User: A lysine on a helix, beside strands rich in hydrophobic side chains, marks a site on holo-[acyl-carrier-protein] synthase from Pseudomonadota. I want to understand what a nanobody needs to bind there.

The target sequence is: MIGTDIIDKRRIATLYQKHGQRLAEKILHPDELAQLPAQKDPVRYLALRWAAKEALGKAFGTGLRAPLVMPAICLSKNALGAPAFAPTIVVQTMQTARHIAQIHLSLSDEHDYAVAFVWCEAAR

The starting nanobody is: QVQLVESGGGMVQPGGSLRLSCAASGFTLSSYAMSWVRRAPGKGPEWVSTIFPSGDGISYADSVKGRFTISRDNAKNTLYLQMNSLKPEDTALYYCARIDGRGSSYGRQHWGQGTQVTVSS

A model of the two together, with the target as the first chain:
């Protein structure tokens, strides 16, 4: 199971200028929201996380619908410093129900766009 | 119907070069972000490179920077990956992928069948 998504950072910038904290609360898990004030580029931070969460919804085949809403998903780093999904309750439950052994995440961005790739490795 | 067909893989010795191609049909390649992804034996997929719809938008994984070059030929609707200074660690099945934007339909991801690259003595 594979999911990909691309987000136009310029659209995120416009939404963030208009809605501020309310946009951030719709995208971010509380642990991610706590880190937002320290981000030098909050638009990039939001865009990457939105793309990753959309890609996860595609990989699960459900999209971002309850219970898999964006604030229920948290990005973290693994032991090697690479991006990963934290094992939150909703993500773990859906991962188990789909017989997924591991969820891999890759993020990429440039000036105008953020891209995410999610790969779900099946359990044997 | 969207189709992606990878080709150009093969066996090379360390230090060698290969150029991979990805022929796209059913869509205009220049309208999408396009990526190369690889899967080594016994490992999960690894992102390699992305070329974005804007003309200057290119990004590489650290493991391939300076050695690999992504490009596209819009007239041929074809994506390329030039791989130089190949290492045994580059041995993998290489896929091209179309990156679907926000609001794209769920459940359909567009990947080719892959082309094998083997780097060994």
């Amino acid at each position: 199971m594979i999911g990909t998504d691309i987000i136009d950072k310029r659209r995120i910038a416009t939404l963030y200028q208009k809605h501020g904290q309310r946009l951030a609360e719709k995208i971010l898990h509380p642990d991610e929201l706590a880190q937002l004030p320290a981000q030098k580029d909050p638009v990039r931070y939001l865009a990457l996380r939105w793309a990753a969460k959309e890609a996860l919804g595609k990989a699960f085949g459900t999209g971002l619908r309850a219970p898999l809403v964006m604030p229920a998903i948290c990005l973290s780093k693994n032991a090697l410093g690479a991006p990963a999904f934290a094992p939150t309750i909703v993500v773990q439950t859906m991962q188990t129900a789909r017989h997924i052994a591991q969820i891999h995440l890759s993020l990429s961005d440039e000036h105008d766009y953020a891209v995410a790739f999610v790969w779900c490795e099946a359990a044997r | 119907q969207v189709q992606l067909v990878e080709s150009g893989g093969g066996m090379v010795q360390p230090g060698g070069s290969l150029r991979l191609s990805c022929a796209a049909s059913g869509f205009t390649l220049s309208s999408y972000a396009m990526s190369w992804v690889r899967r080594a034996p016994g490992k999960g997929p690894e992102w390699v490179s992305t070329i974005f719809p804007s003309g200057d938008g290119i990004s590489y994984a650290d493991s391939v920077k300076g050695r690999f070059t992504i490009s596209r030929d819009n007239a041929k609707n074809t994506l390329y990956l030039q791989m130089n200074s190949l290492k045994p660690e580059d041995t993998a099945l290489y896929y091209c992928a179309r990156i679907d934007g926000r609001g794209s339909s769920y459940g359909r991801q567009h990947w080719g069948q892959g082309t094998q690259v083997t780097v060994s003595s």

Reply: Every structure and outcome here is computed, with each effect judged from a predicted interface and nothing measured in a lab. Numbering runs sequentially along each chain, with no antibody scheme. Each mutant is compared with the working design, meaning the best one so far. At first that is the starting nanobody, which has no reliable predicted position on the target.

User: How does R102S, in the binder's CDR3 loop, change affinity for the target?

Reply: It probably raises it. With arginine there is no dependable pose to inspect. With serine, the binder hydrogen bonds to target D5 through both backbone and side chain, and rests against target E54. An arginine might seem a natural partner for these acidic residues, so the likely lesson is that size matters more than charge here. R102S enters the working design.

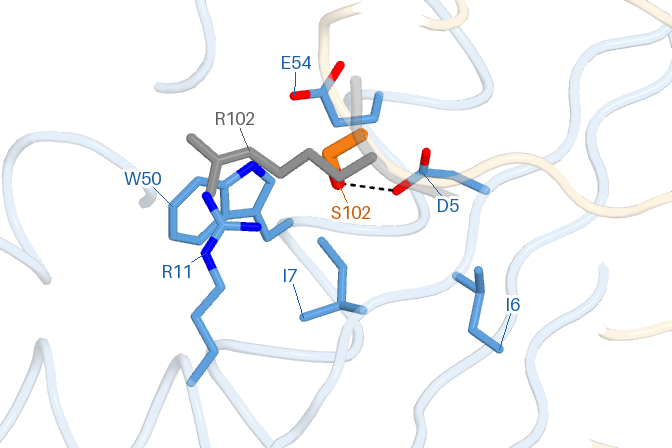
Binder mutation R102S, with the old side chain in gray, the new one in orange, and target residues including D5, I6 and E54 in blue. Throughout, dashed lines are the polar contacts of just the one model drawn; only those that persist from model to model count as bonds in the text.

User: If we swap in R98Y, at the base of CDR3, does the binder hold on any differently?

Reply: Yes, it is predicted to lose much of its hold. Binder R98 only grazes target T4, yet the tyrosine mutant cannot be placed with confidence. So slight a contact does not explain the loss, though the arginine may support the loop's shape. R98 stays.

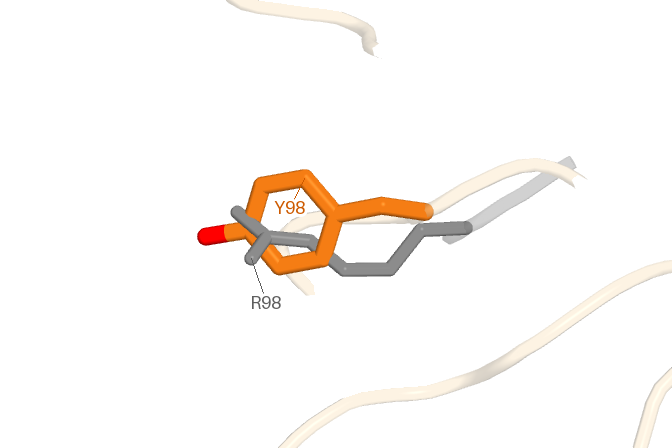
Binder mutation R98Y, with no target residue near enough to be drawn.

User: Is the neighbouring I99N expected to keep, gain or lose binding?

Reply: It is likely to lose binding. Binder I99 lies against T4, D5 and I6 on a target strand, while asparagine leaves the pose uncertain. A polar amide is costly to bury without hydrogen-bond partners, which may make it a poor substitute for isoleucine. The working design keeps I99.

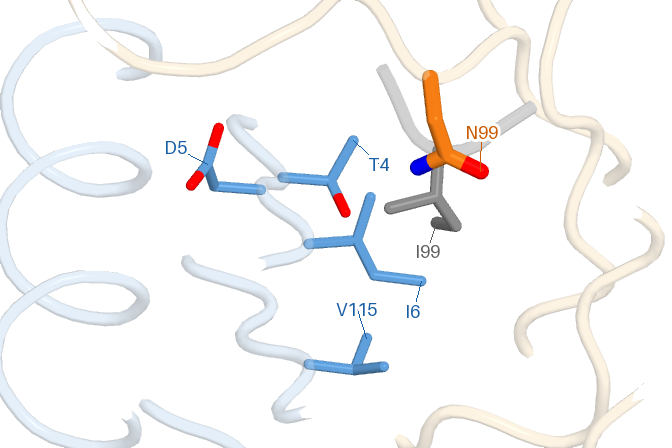
Binder mutation I99N with target T4, D5, I6 and V115.

User: What does Q109D, further along CDR3, do to affinity?

Reply: It probably lowers it sharply. Binder Q109 sits against target I2, G3 and K58 and hydrogen bonds to the backbone of T4. With aspartate, no trustworthy pose emerges. Although target K58 is close, a short, charged side chain plausibly fits badly beside the hydrophobic I2. The mutation is set aside.

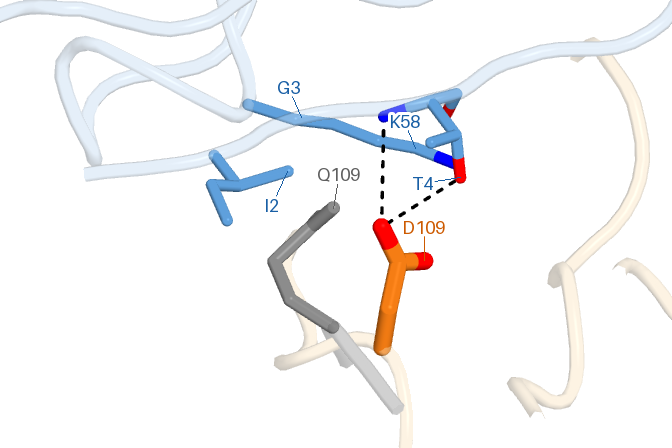
Binder mutation Q109D with target I2, G3, T4 and K58.

User: If we make Q109L together with L29F in CDR1, does the hold change?

Reply: Yes, the binder is predicted to hold on better. Its L109 keeps the contact with target I2 and gives up glutamine's others, while position 29 makes no consistent target contact before or after. Elsewhere, binder P45 now meets target I2, and binder T50 meets target V115. Binder R39 leaves target W119, and binder S102 loses its hydrogen bonds to target D5.

Leucine against isoleucine is a reasonable hydrophobic match, but the mutations arrive together, so neither can take the credit alone. Both are carried forward.

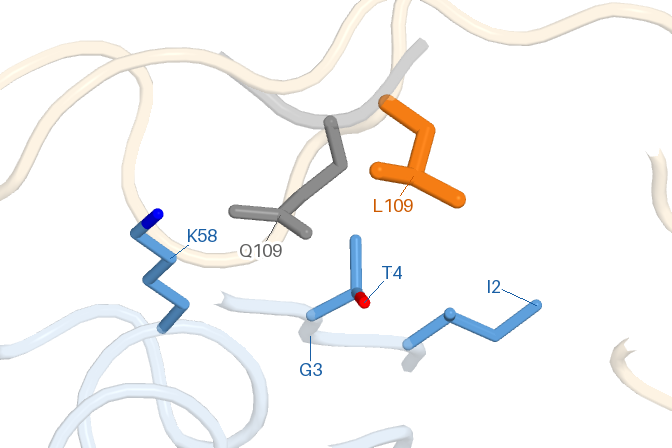
Binder mutation Q109L with target I2, G3, T4 and K58.

User: Should I expect S102N to keep, gain or lose binding?

Reply: Expect it to lose binding. In the working design, binder S102 lightly brushes target D5, E54 and K58. Asparagine forms a hydrogen bond to E54, yet the mutant ranks lower. Since serine also does better than arginine, this position seems to favor a small side chain. S102 remains.

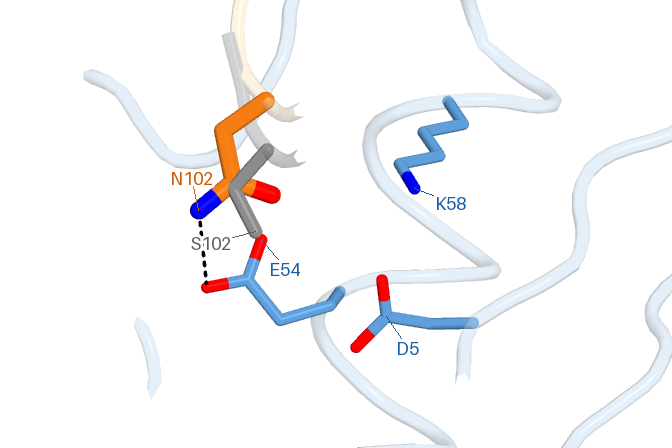
Binder mutation S102N with target D5, E54 and K58.

User: How does G107R in CDR3 affect affinity?

Reply: It probably lowers it a great deal. The backbone of binder G107 hydrogen bonds to the backbone of target K58, and the arginine mutant has no reliable placement. Such a close approach may leave no room for a long side chain, or may need a bend that glycine adopts easily. G107 is retained.

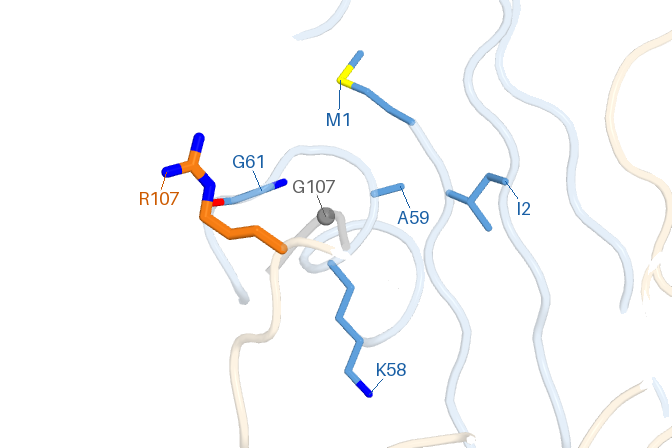
Binder mutation G107R with target M1, I2, K58, A59 and G61.

User: With G57W in CDR2, does the binder grip the target any differently?

Reply: Yes, its predicted grip is far weaker. Binder G57 just skims target Y113, and with tryptophan the pose becomes uncertain. Aromatic rings can stack favorably, but here the added bulk may crowd the interface or distort the loop. The working design keeps its glycine.

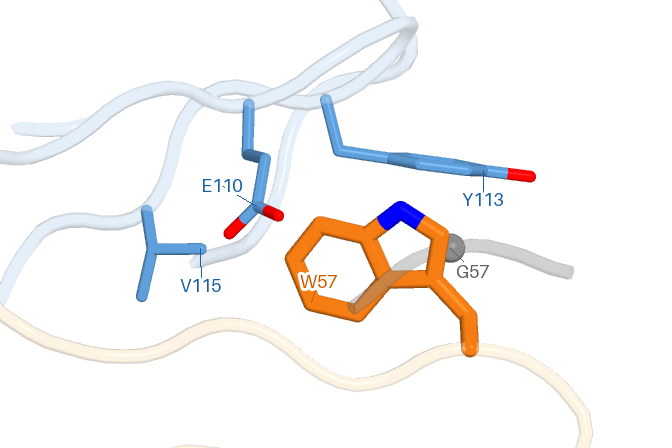
Binder mutation G57W with target E110, Y113 and V115.

User: Is F52T, also in CDR2, likely to keep, gain or lose binding?

Reply: It is likely to gain binding. Binder F52 presses against target I6 and Y113, whereas threonine touches only Y113. Binder Y106 also loses its contact with target G63. These losses do not explain an improvement, though a smaller residue may let the loop settle more comfortably against the strands. F52T joins the working design.

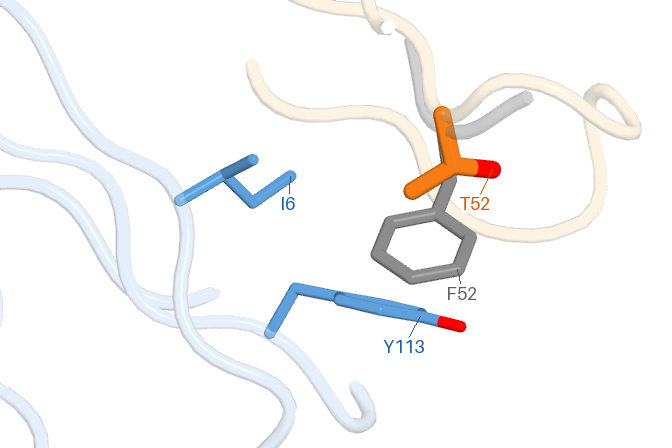
Binder mutation F52T with target I6 and Y113.

User: How does affinity respond to D100T in CDR3?

Reply: It probably falls. Binder D100 hydrogen bonds through its backbone to target K58. Threonine preserves that bond and adds a side-chain hydrogen bond to the same lysine, so the contacts alone do not account for the result. One possibility is that aspartate's negative charge is worth more near the lysine than the new bond. D100 stays.

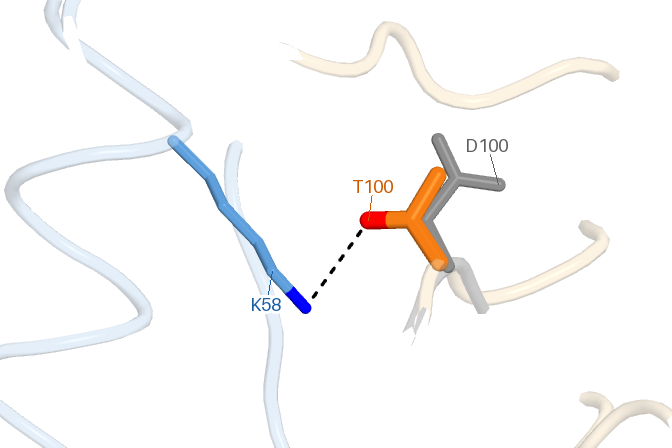
Binder mutation D100T with target K58.

User: If we swap in T52S, is the hold any different?

Reply: Not really; it is predicted to be about the same. Serine lies against target Y113 as threonine does, and binder D56 gains a salt bridge to target R10 without a clear benefit. Threonine's methyl group appears dispensable, with either small residue suiting the position. The working design keeps T52.

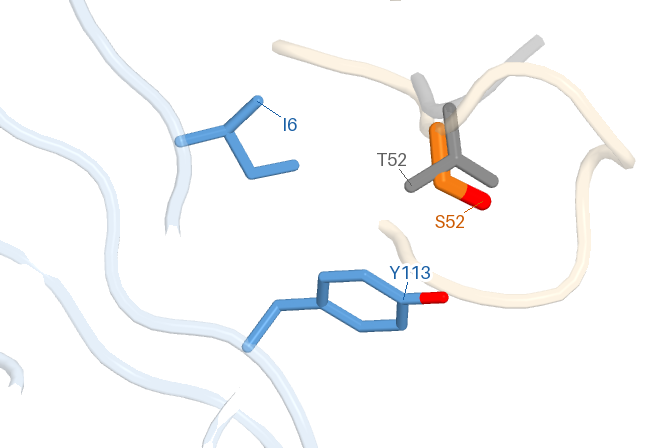
Binder mutation T52S with target I6 and Y113.

User: Would S104D in CDR3 be expected to keep, gain or lose binding?

Reply: It is likely to keep it, at about the same level. Serine and aspartate both make only glancing contact with target K58. No salt bridge appears, which suggests that the new charge is too loosely placed to matter. The mutation is not carried forward.

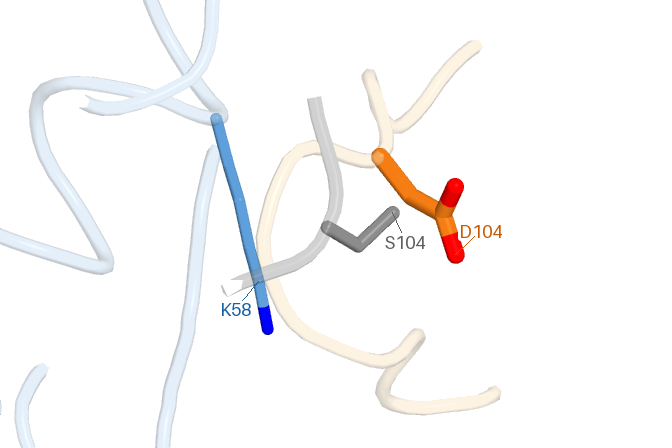
Binder mutation S104D with target K58.

User: How do G57K and S59I, made together in CDR2, change affinity?

Reply: They probably lower it. Where glycine only skims target Y113, binder K57 lies against target D112 and Y113 and forms a salt bridge with D112. Binder I59 keeps serine's contact with target V115 and also reaches S108, E110 and Y113. Elsewhere, binder S105 gains contact with target T62, but binder D56 loses its hydrogen bond to target Y113.

Losing that bond, or glycine's flexibility, may outweigh the added contacts. A need for glycine would fit G57W too, but this pair's effects cannot be separated. Neither is kept.

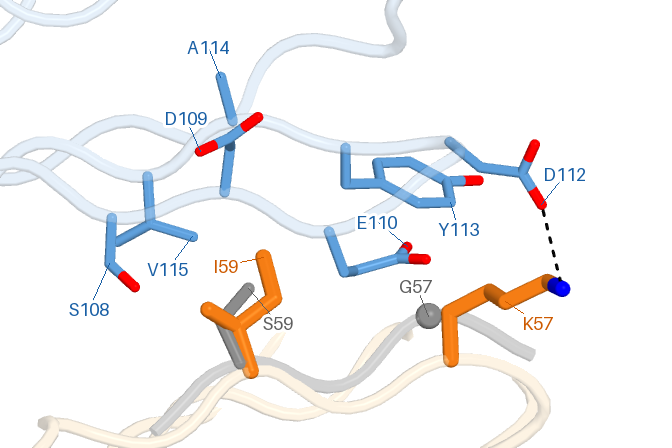
Binder mutations G57K and S59I with target residues including S108, E110, D112, Y113 and V115.

User: If T50F goes into CDR2, does the binder hold on differently?

Reply: Yes, its modelled hold is much weaker. Binder T50 rests on target V115. Phenylalanine touches both V115 and S108, and the pose shifts. Binder I99 gains contact with target D5 and I6, and the backbone of binder S102 bonds to D5.

In exchange, binder W47 leaves target V115, binder D56 loses its hydrogen bond to target Y113, and binder K65 loses its salt bridge to target E110. The ring seems to act as a wedge that displaces its neighbours. T50 stays.

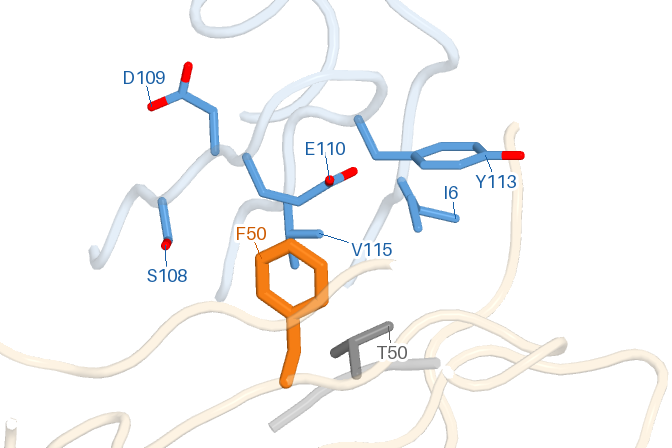
Binder mutation T50F with target residues including S108, E110, Y113 and V115.

User: Is G101P in CDR3 expected to keep, gain or lose binding?

Reply: It is likely to gain binding. Glycine and proline both just brush target D5 and K58, so the contacts offer no explanation. Proline restricts the backbone and may steady the loop in a shape that suits the site. G101P becomes part of the working design.

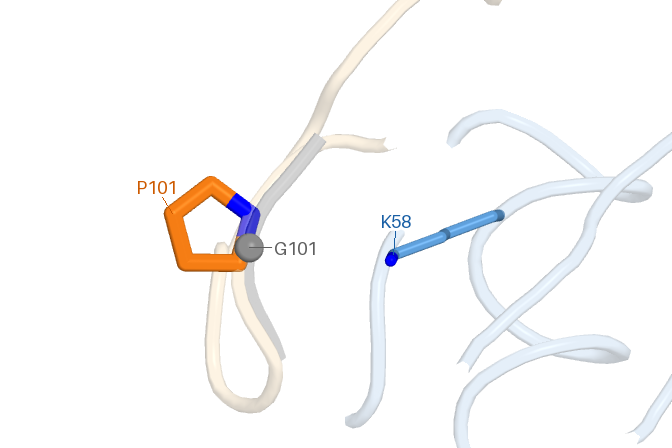
Binder mutation G101P with target K58.

User: What does S104V do to affinity?

Reply: It probably leaves it unchanged. Binder S104 now grazes target E54 and G63, while valine grazes K58 instead. The salt bridge between binder D56 and target R10 appears again, still without a clear advantage. Together with S104D, this suggests a tolerant position. S104 is retained.

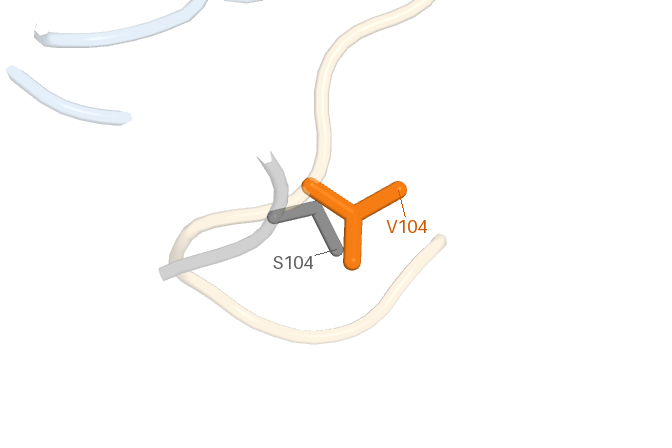
Binder mutation S104V, with no target residue near enough to be drawn.

User: Which design comes out best overall?

Reply: The one carrying L29F, F52T, G101P, R102S and Q109L. It ranks far above the start, and its interface is predicted with confidence.

Its sequence is: QVQLVESGGGMVQPGGSLRLSCAASGFTFSSYAMSWVRRAPGKGPEWVSTITPSGDGISYADSVKGRFTISRDNAKNTLYLQMNSLKPEDTALYYCARIDPSGSSYGRLHWGQGTQVTVSS

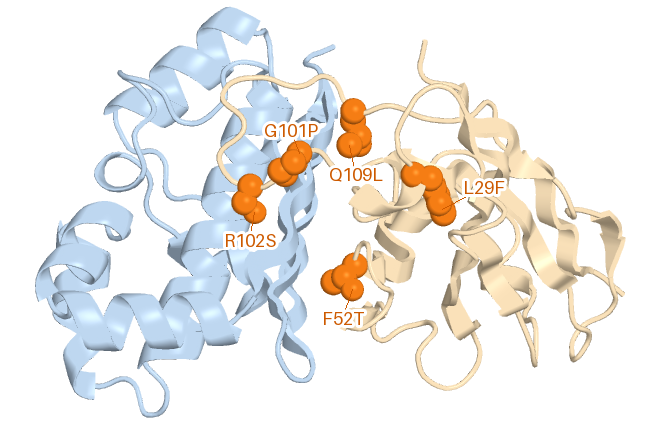
The whole final complex, with the target in pale blue, the binder in pale orange, and side chains that differ from the start as orange spheres.

User: What does this target want from a binder?

Reply: The predictions favor hydrophobic cover for its strands. Binder P45, L109 and W111 gather around target I2, with P45 also meeting target W119. Binder V37 and W47 cover target F117, W47 extends to target S108 and V115, and binder I99 lies on target T4. In CDR2, small side chains are favored, with binder T50 on target V115 and threonine or serine at binder position 52 against target Y113.

Polar contacts complete the modelled interface. Binder D56 bonds to target Y113, binder K65 pairs with target E110, and a small serine at binder position 102 bonds to target D5. The backbones of binder D100 and G103 engage K58 and E54 on the target helix. Along the adjoining loop, binder S105 bonds to target G63 and R65, while binder Y106 rests on target G61 and T62.

Within the binder, the predictions also favor proline at 101 and keeping R98, D100 and the glycines at 57 and 107, while 104 accepts each substitution tried. They argue against aromatic bulk at 50, 52 or 57, larger residues at 102, asparagine at 99 and aspartate at 109. Added contacts alone are a poor guide here, since several mutants gain them and still rank lower.